# Side-chain replacements in an antibody Fv designed against Immunity protein 8

The target is Immunity protein 8 from Rhodobacterales.

Target sequence: MDEVTLVKTRLQAGIWEGELYVPDTATDLPEIEVTYLDQPVQGHTLTEDPERDGVWFFRFVVPSEMINDGVQTFLMTERETGRVLNSLSMIAGEGLSEDIRAEMDLLRQELDLLKRAFRRHCVETGSH

Starting Fv, with heavy (HC) and light (LC) chains each numbered sequentially: VH: QVQLVQSGAEVKKPGSSVKVSCKASGGTFKNYYYHWVRQAPGQGLEWIGRIAPRSGETNYNQKFKGRATITADKSTSTAYMELSSLRSEDTAVYYCARGSANSSGALDYWGQGTLVTVSS VL: QIQLTQSPSSLSASVGDRVTITCSASSSVRYIYWYQQKPGKAPKAWIYYTSSLYSGVPSRFSGSGSGTDYTLTISSLQPEDFATYYCQQDNKDSLTFGGGTKVEIK

Computed backbone of the complex, before any changes:
């Protein structure tokens, strides 16, 4: 059972472009949502490729007000399942290479803590 | 360019059935959801249901479940809606509409409508 | 099933007026879609994802809101804006429309 995939092709001038591959075994075209810190961000489009069946051009315009110092991460998710298809991390400002590594470590730590807290919650409530 | 062309107006007796067609052009038919929406005279819009032609999966407004049957023929790029056990309150204009690529519930393109009149 | 209540059911306003139509959901929805319908015509897609205008929709139209409360605003009403406007939601189990708001130009 092949999954829907979103593959980046280009990021230029604040526009993230990709190709969405919808296998013949997929039942429906998935709804794609772009989020920043779990909040929906508008401005993406999905356009059928007239030359390739099951291929869609995905285009997301990064809101200019969200281009700040540090790291901003946008997730492209399948709305119904929450499955992450792709992401965009934008890094700007002074000391980008140091800032990138530090922000990634911090995000991984926060995610690990959240995962552990969630699993602990499920054990304590008996939800398995 | 996207077009949805529906079958012509119908006059039906109570207790009978009607089947309305919606031929789609301008896009790959199987890739979009097709919805049916009706509007009684002087009234608002009422969703009947939808079909995904790729899978044949349907989803109905509970009000019409058991009376409405939505089908699709990929070979003719045509969606159909059949409503059975017709009553006078089923008199309405019946629209087909195509869901968007971005959201299957955003109804981007609409057919011209088909008037179905149910009278004894 | 989520009920959408539009307010007002009708209104009459002058050319140039700012017009606001509200759409209230019985429970939280993610997005509201708006449609314009003129007498004897099929509805036209107007606004998607709460605030995004379809191609060809004049910039005087805007949409906003979140949770249960949504609005459509016409910043400067024009004679061609005479129509009925419907809000709509889709929670995947069912799709529902508001009752409509008829806008009349004085």

All structures and binding outcomes here are computed, not measured.

## Mutant 1: HC S104P, LC D90H

The HC S104P, LC D90H mutant is predicted to be affinity-enhancing relative to the starting design. HC Ser104 makes a backbone hydrogen bond to target Glu31, whereas proline rests against that residue. LC Asp90 only grazes target Arg79, while histidine gains a backbone hydrogen bond there and also bonds to target Glu31. Removing a carboxylate near this glutamate plausibly helps, although neither replacement is tested alone. This mutant becomes the current lead.

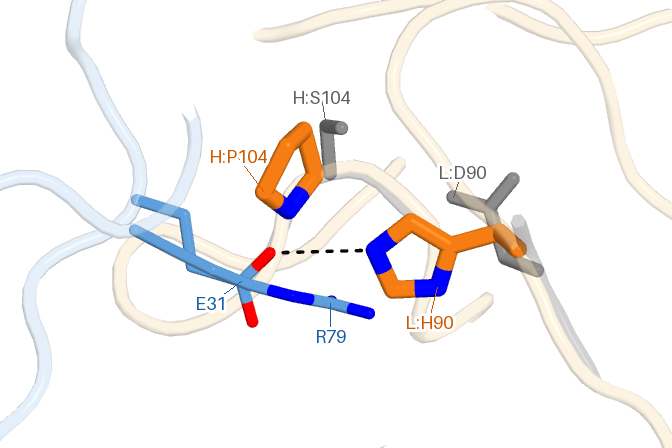
LC D90H and HC S104P beside target Glu31 and Arg79, with old side chains gray, new ones orange and target residues blue. Each close-up shows one of several predicted models, with close polar atoms joined by dashes; the text counts only contacts that most of the models share.

## Mutant 2: LC Y49T

The LC Y49T mutant is modelled to engage the target about as strongly as the current lead. The tyrosine lies against target Gln42 and His44; threonine instead hydrogen-bonds to Gln42. The polar contacts may offset the lost ring packing. The lead is unchanged.

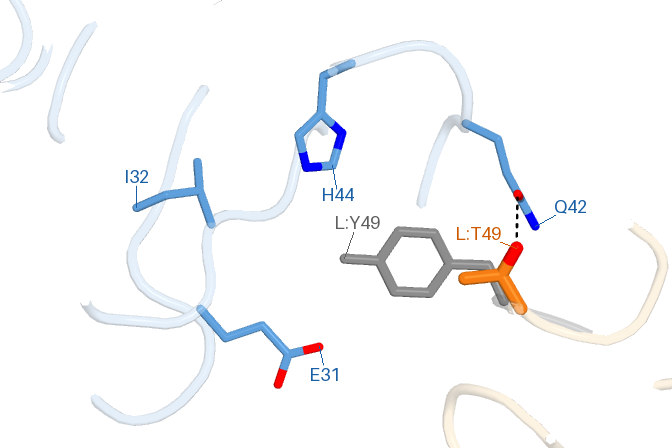
LC Y49T with target Gln42 and His44.

## Mutant 3: HC A52N, HC R54Y, LC K92Y

Assessed for binding, the HC A52N, HC R54Y, LC K92Y mutant is predicted to be far weaker than the current lead. In the lead, HC Ala52 brushes target Asp28 and LC Lys92 leans on target Glu80. HC Arg54 pairs with target Asp53 and bonds to the target backbone at Pro23, Asp24 and Thr27. Tyrosine cannot supply that salt bridge, a possible cause, but the mutant yields no reliable bound structure to check.

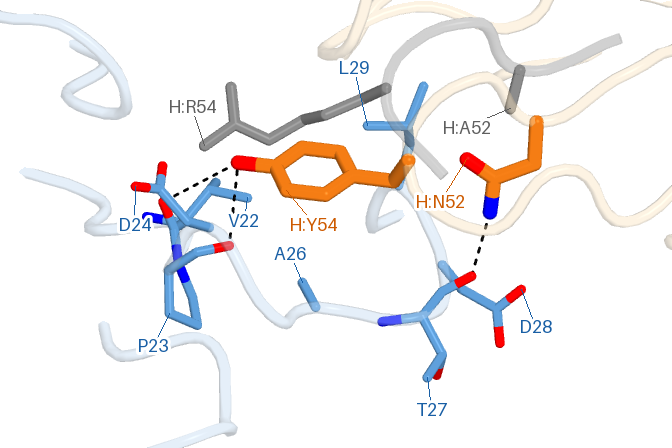
HC R54Y and A52N with target Pro23, Asp24, Thr27 and Asp28.

## Mutant 4: HC S55F

The prediction for HC S55F is severely impaired binding compared with the current lead. HC Ser55 hydrogen-bonds to target Asp28, and phenylalanine replaces its hydroxyl with a bulky ring. The ring may fit poorly in this particular background, though the mutant's placement is too uncertain to tell.

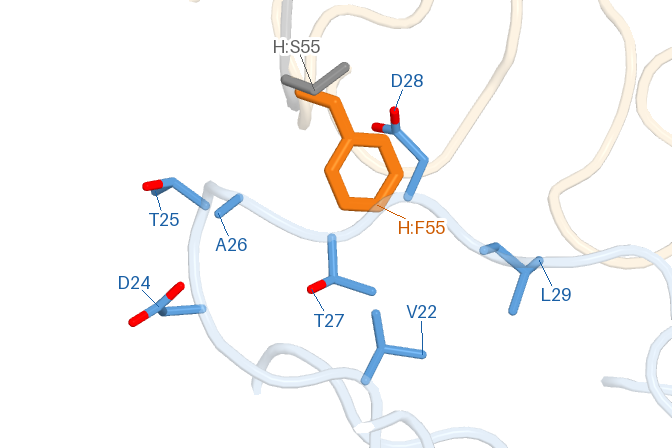
HC S55F overlaid on the lead's pose, with target Val22 and Asp24 through Leu29.

## Mutant 5: HC R54K, LC R30Y, LC Y31N

Comparing HC R54K, LC R30Y and LC Y31N with the current lead, the predicted advantage goes to the lead. HC Lys54 still bonds to the target backbone at Pro23 and Thr27 but lacks the salt bridge to target Asp53. LC Tyr30 touches target Glu33 without arginine's charge pairing, and LC Asn31 gives up tyrosine's hydrogen bond to Glu33 and its packing against target Pro40. Poorer pairing with these acidic residues probably contributes.

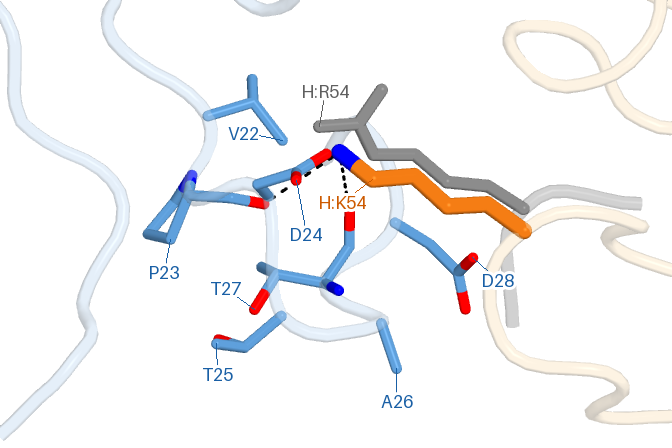
HC R54K with target Pro23, Asp24 and Thr27.

## Mutant 6: HC Y33R, HC A101S, LC Y49F

With HC Y33R, HC A101S and LC Y49F, predicted affinity falls far below that of the current lead. In the lead, HC Tyr33 skims target Asp28 and Leu29, HC Ala101 meets target Trp56, and LC Tyr49 covers target Gln42 and His44. The mutant cannot be placed reliably, and these contacts do not explain so large a loss.

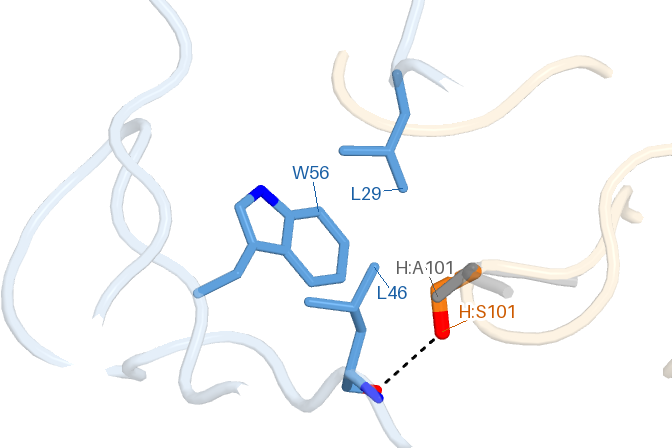
HC A101S with target Leu29, Leu46 and Trp56.

## Mutant 7: HC A52L, HC S55F, HC N102T

The combination of HC A52L, S55F and N102T is computed to be affinity-enhancing and becomes the current lead. HC Leu52 reaches target Asp28 and Leu29, and HC Phe55 spreads over target Val22, Asp24, Ala26, Thr27 and Asp28. HC Thr102 keeps asparagine's bond to the target Leu46 backbone, trading the one at target His44 for packing. The added surface contact may outweigh the hydrogen bonds lost here and at HC Arg54. Since S55F alone is harmful, its effect evidently depends on one or both accompanying replacements.

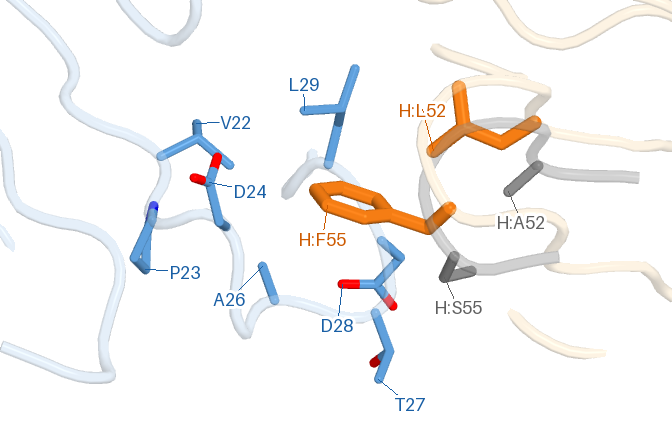
HC S55F and A52L with target Val22, Asp24 and Ala26 through Leu29.

## Mutant 8: HC N31T

The HC N31T mutant is expected to engage the target far less strongly than the current lead. HC Asn31 hydrogen-bonds to target Glu48 and sits against target Trp56. The shorter, branched threonine may be unable to do both, although no dependable complex emerges.

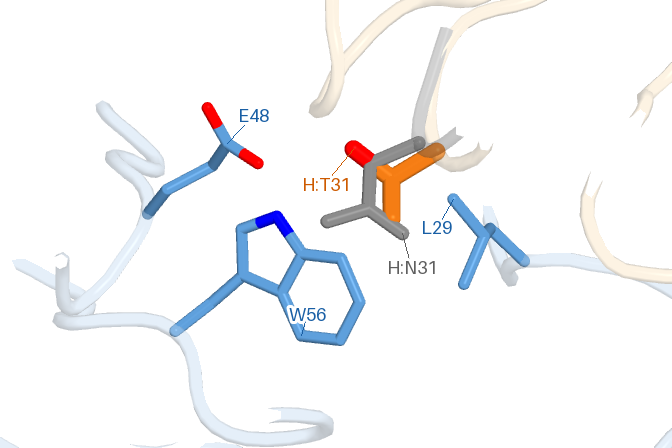
HC N31T overlaid on the lead's pose, with target Glu48 and Trp56.

## Mutant 9: HC F55S

When HC F55S is assessed, its predicted binding roughly equals that of the current lead. Serine gives up the ring's broad contact but touches target Thr27 and bonds to its backbone, while HC Tyr33 gains packing against target Leu29. Phenylalanine thus appears dispensable for the gain in mutant 7, though the lead retains it.

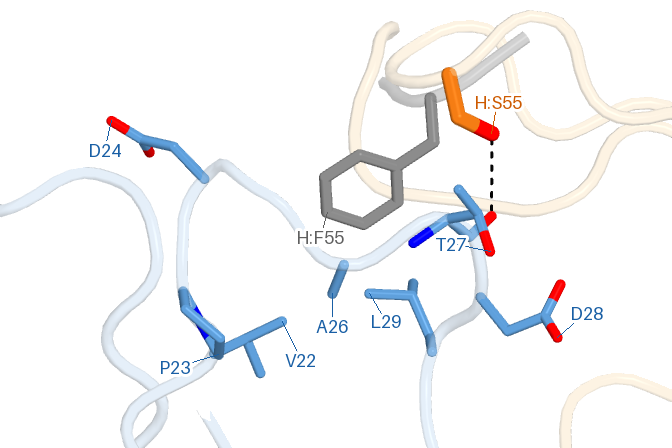
HC F55S with target Ala26 through Leu29.

## Mutant 10: HC F55M, LC K92S

Modelling HC F55M with LC K92S gives greatly impaired binding relative to the current lead. A flexible chain replaces the ring on the target loop around Thr27, and serine shortens LC Lys92, which lies along target Glu80. Without a trustworthy bound structure, neither replacement can be singled out.

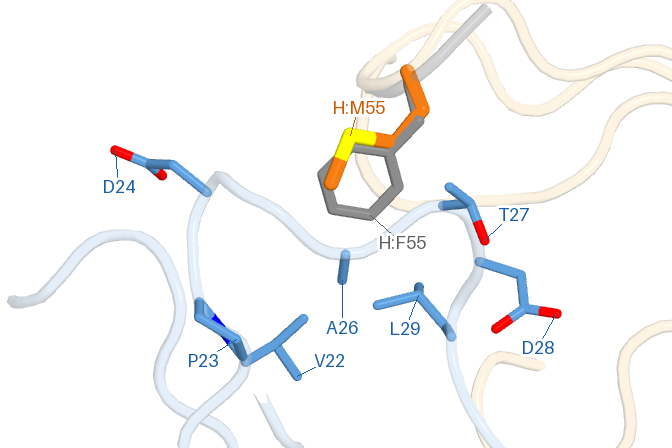
HC F55M overlaid on the lead's pose, with target Val22, Thr27 and Asp28.

## Mutant 11: HC N31S

Between HC N31S and the current lead, the lead holds a large predicted advantage. As with threonine, the binding mode is unresolved. Two small hydroxyl residues now fare badly here, suggesting that the asparagine amide has the reach and shape to join target Glu48 and Trp56.

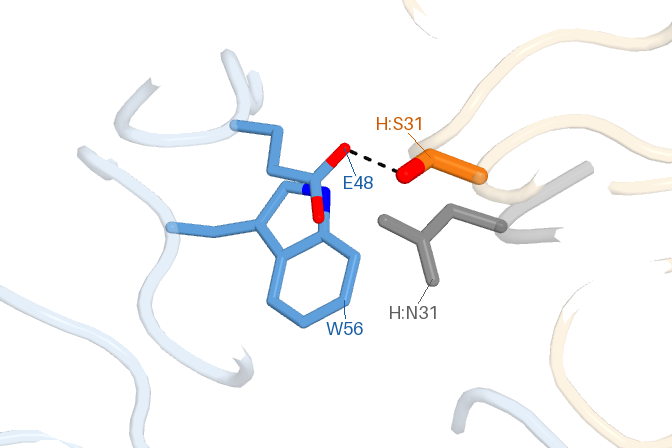
HC N31S with target Glu48 and Trp56.

## Mutant 12: HC L52M, HC P104H

With HC L52M and P104H, computed affinity drops sharply from the current lead. HC Leu52 fits against target Asp28 and Leu29, and HC Pro104 against target Glu31. Exchanging compact, rigid proline for histidine could disturb the binder's loop, but the new contacts are uncertain and methionine may also contribute.

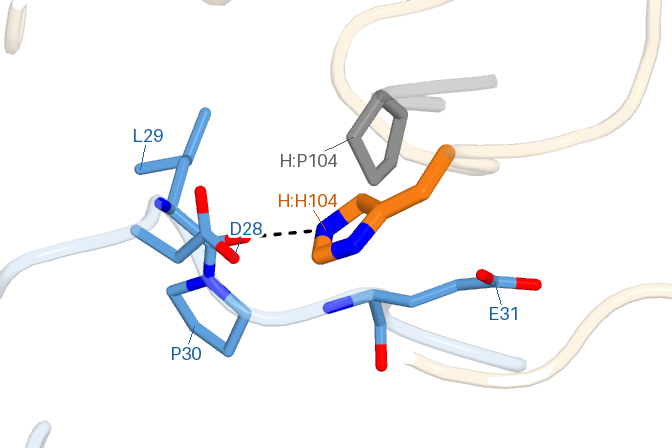
HC P104H with target Asp28 through Glu31.

## Mutant 13: HC T28S, LC R30I, LC Y33R

The HC T28S, LC R30I, LC Y33R mutant is predicted to be strongly affinity-lowering. In the current lead, HC Thr28 bonds to target Glu48, LC Arg30 forms a salt bridge with target Glu33, and LC Tyr33 hardly reaches target Glu31. No credible complex is obtained, but isoleucine cannot keep the salt bridge, a possible liability shared with mutant 5.

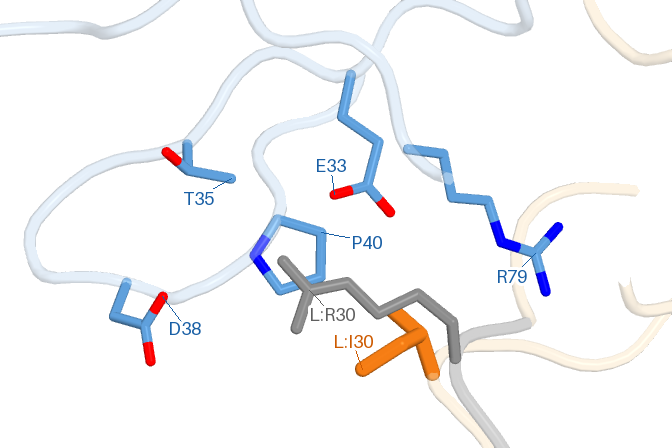
LC R30I overlaid on the lead's pose, with target Glu33, Pro40 and Arg79.

## Mutant 14: HC S103R, LC Y31H, LC S51Y

The HC S103R, LC Y31H, LC S51Y mutant is modelled to engage the target much more weakly than the current lead. The original residues hydrogen-bond to target Glu31, Glu33 and Gln42, respectively. Large side chains in place of two serines may crowd the interface, although the mutant's geometry remains undetermined.

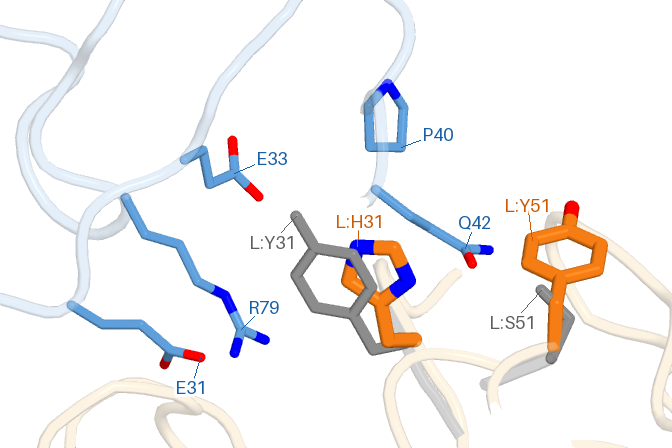
LC Y31H and S51Y overlaid on the lead's pose, with target Glu33, Pro40 and Gln42.

## Mutant 15: HC Y32Q, HC F55Y

Evaluated against the current lead, HC Y32Q with F55Y is predicted to bind far less strongly. HC Tyr32 bonds to target Glu48, whereas glutamine makes no stable contact. HC Tyr55 covers target Ala26 through Leu29 but leaves Val22 and Asp24. Elsewhere, new bonds form to target Asp28, while HC Thr28, Lys30 and Ser103 lose theirs to target Glu48, Asp53 and Glu31. These dispersed losses suggest a shifted interface.

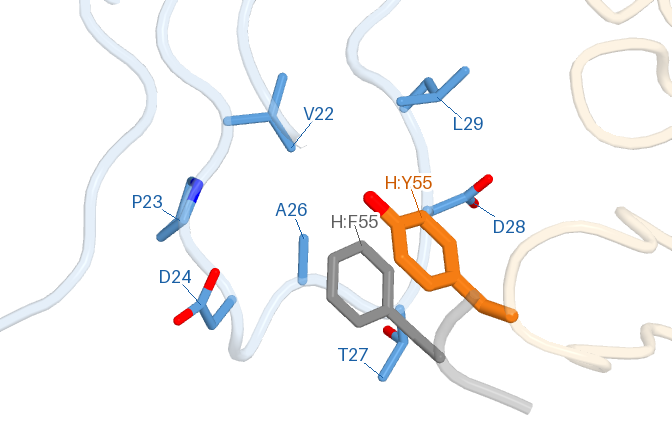
HC F55Y with target Val22, Asp24 and Ala26 through Leu29.

## Mutant 16: HC E57T

For HC E57T, the prediction is improved binding, and this mutant becomes the current lead. HC Glu57 holds a negative charge near target Asp28. Neutral threonine bonds to the target Thr27 backbone, and HC Tyr33 switches its hydrogen bond from the target Leu29 backbone to Asp28. Relief of repulsion, together with the new bonds, is the likely explanation.

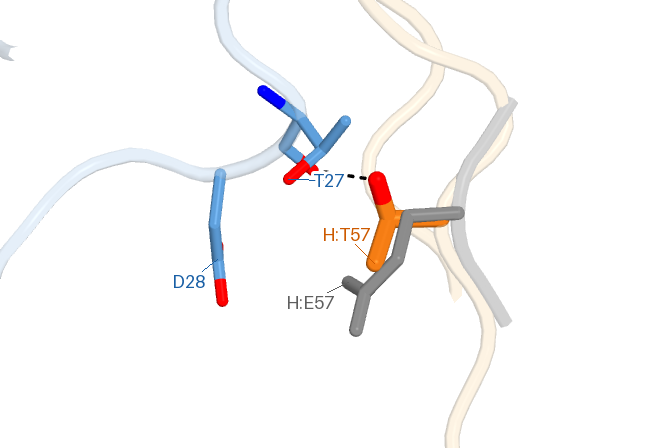
HC E57T with target Thr27 and Asp28.

## Mutant 17: HC A101W, LC N91K

Setting HC A101W and LC N91K against the current lead, predicted binding favors the lead. Alanine scarcely meets target Leu46 and Trp56; tryptophan contacts both, plus target Leu20, Leu29 and Pro30. LC position 91 stays marginal. However, HC Tyr32 and Thr102 lose their hydrogen bonds to target Glu48 and Leu46, so the added bulk may displace more useful contacts.

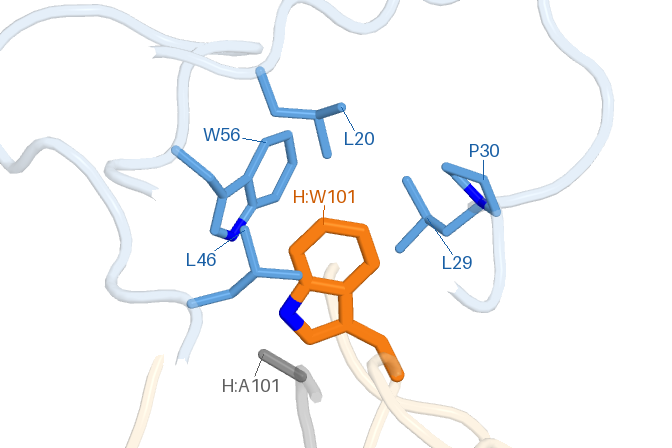
HC A101W with target Leu20, Leu29, Pro30, Leu46 and Trp56.

## Final design and target preferences

The best design is mutant 16, which carries HC A52L, S55F, E57T, N102T and S104P with LC D90H. It is predicted to bind far better than the starting Fv, through a confidently modelled interface.

Final sequence: VH: QVQLVQSGAEVKKPGSSVKVSCKASGGTFKNYYYHWVRQAPGQGLEWIGRILPRFGTTNYNQKFKGRATITADKSTSTAYMELSSLRSEDTAVYYCARGSATSPGALDYWGQGTLVTVSS VL: QIQLTQSPSSLSASVGDRVTITCSASSSVRYIYWYQQKPGKAPKAWIYYTSSLYSGVPSRFSGSGSGTDYTLTISSLQPEDFATYYCQQHNKDSLTFGGGTKVEIK

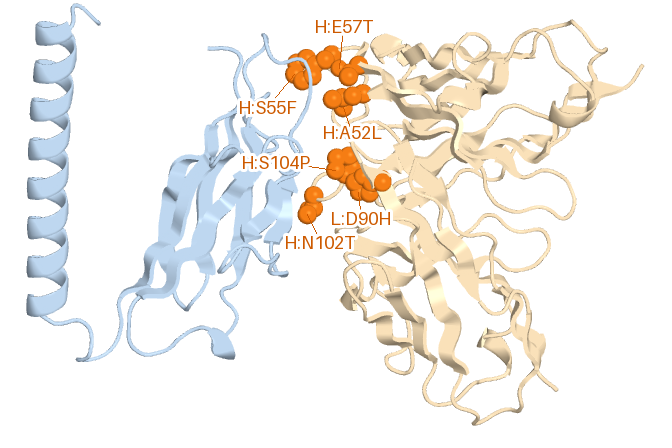
The final complex, with the target pale blue, the binder pale orange and side chains that differ from the start as orange spheres.

The predictions favor hydrogen-bond donors and well-placed positive charges against this acidic surface. HC Thr28, Asn31 and Tyr32 converge on target Glu48, with the clearest evidence for asparagine. HC Lys30 and Arg54 pair with target Asp53, while LC Arg30 and Tyr31 hold target Glu33. Compact HC Ser103 and Pro104 meet target Glu31, and LC His90 and Lys92 reach target Arg79 and Glu80.

Moderate packing from HC Leu52 and Thr102, introduced together, is also favored. In that setting HC position 55 accepts phenylalanine or serine. LC position 49 accepts tyrosine or threonine beside target Gln42.

The predictions disfavor acidic side chains near target carboxylates, most clearly at HC position 57, where neutral threonine is preferred. They also disfavor shortening HC Asn31 and, on the evidence of combined replacements only, removing salt bridges or adding bulk at HC positions 101, 103 and 104.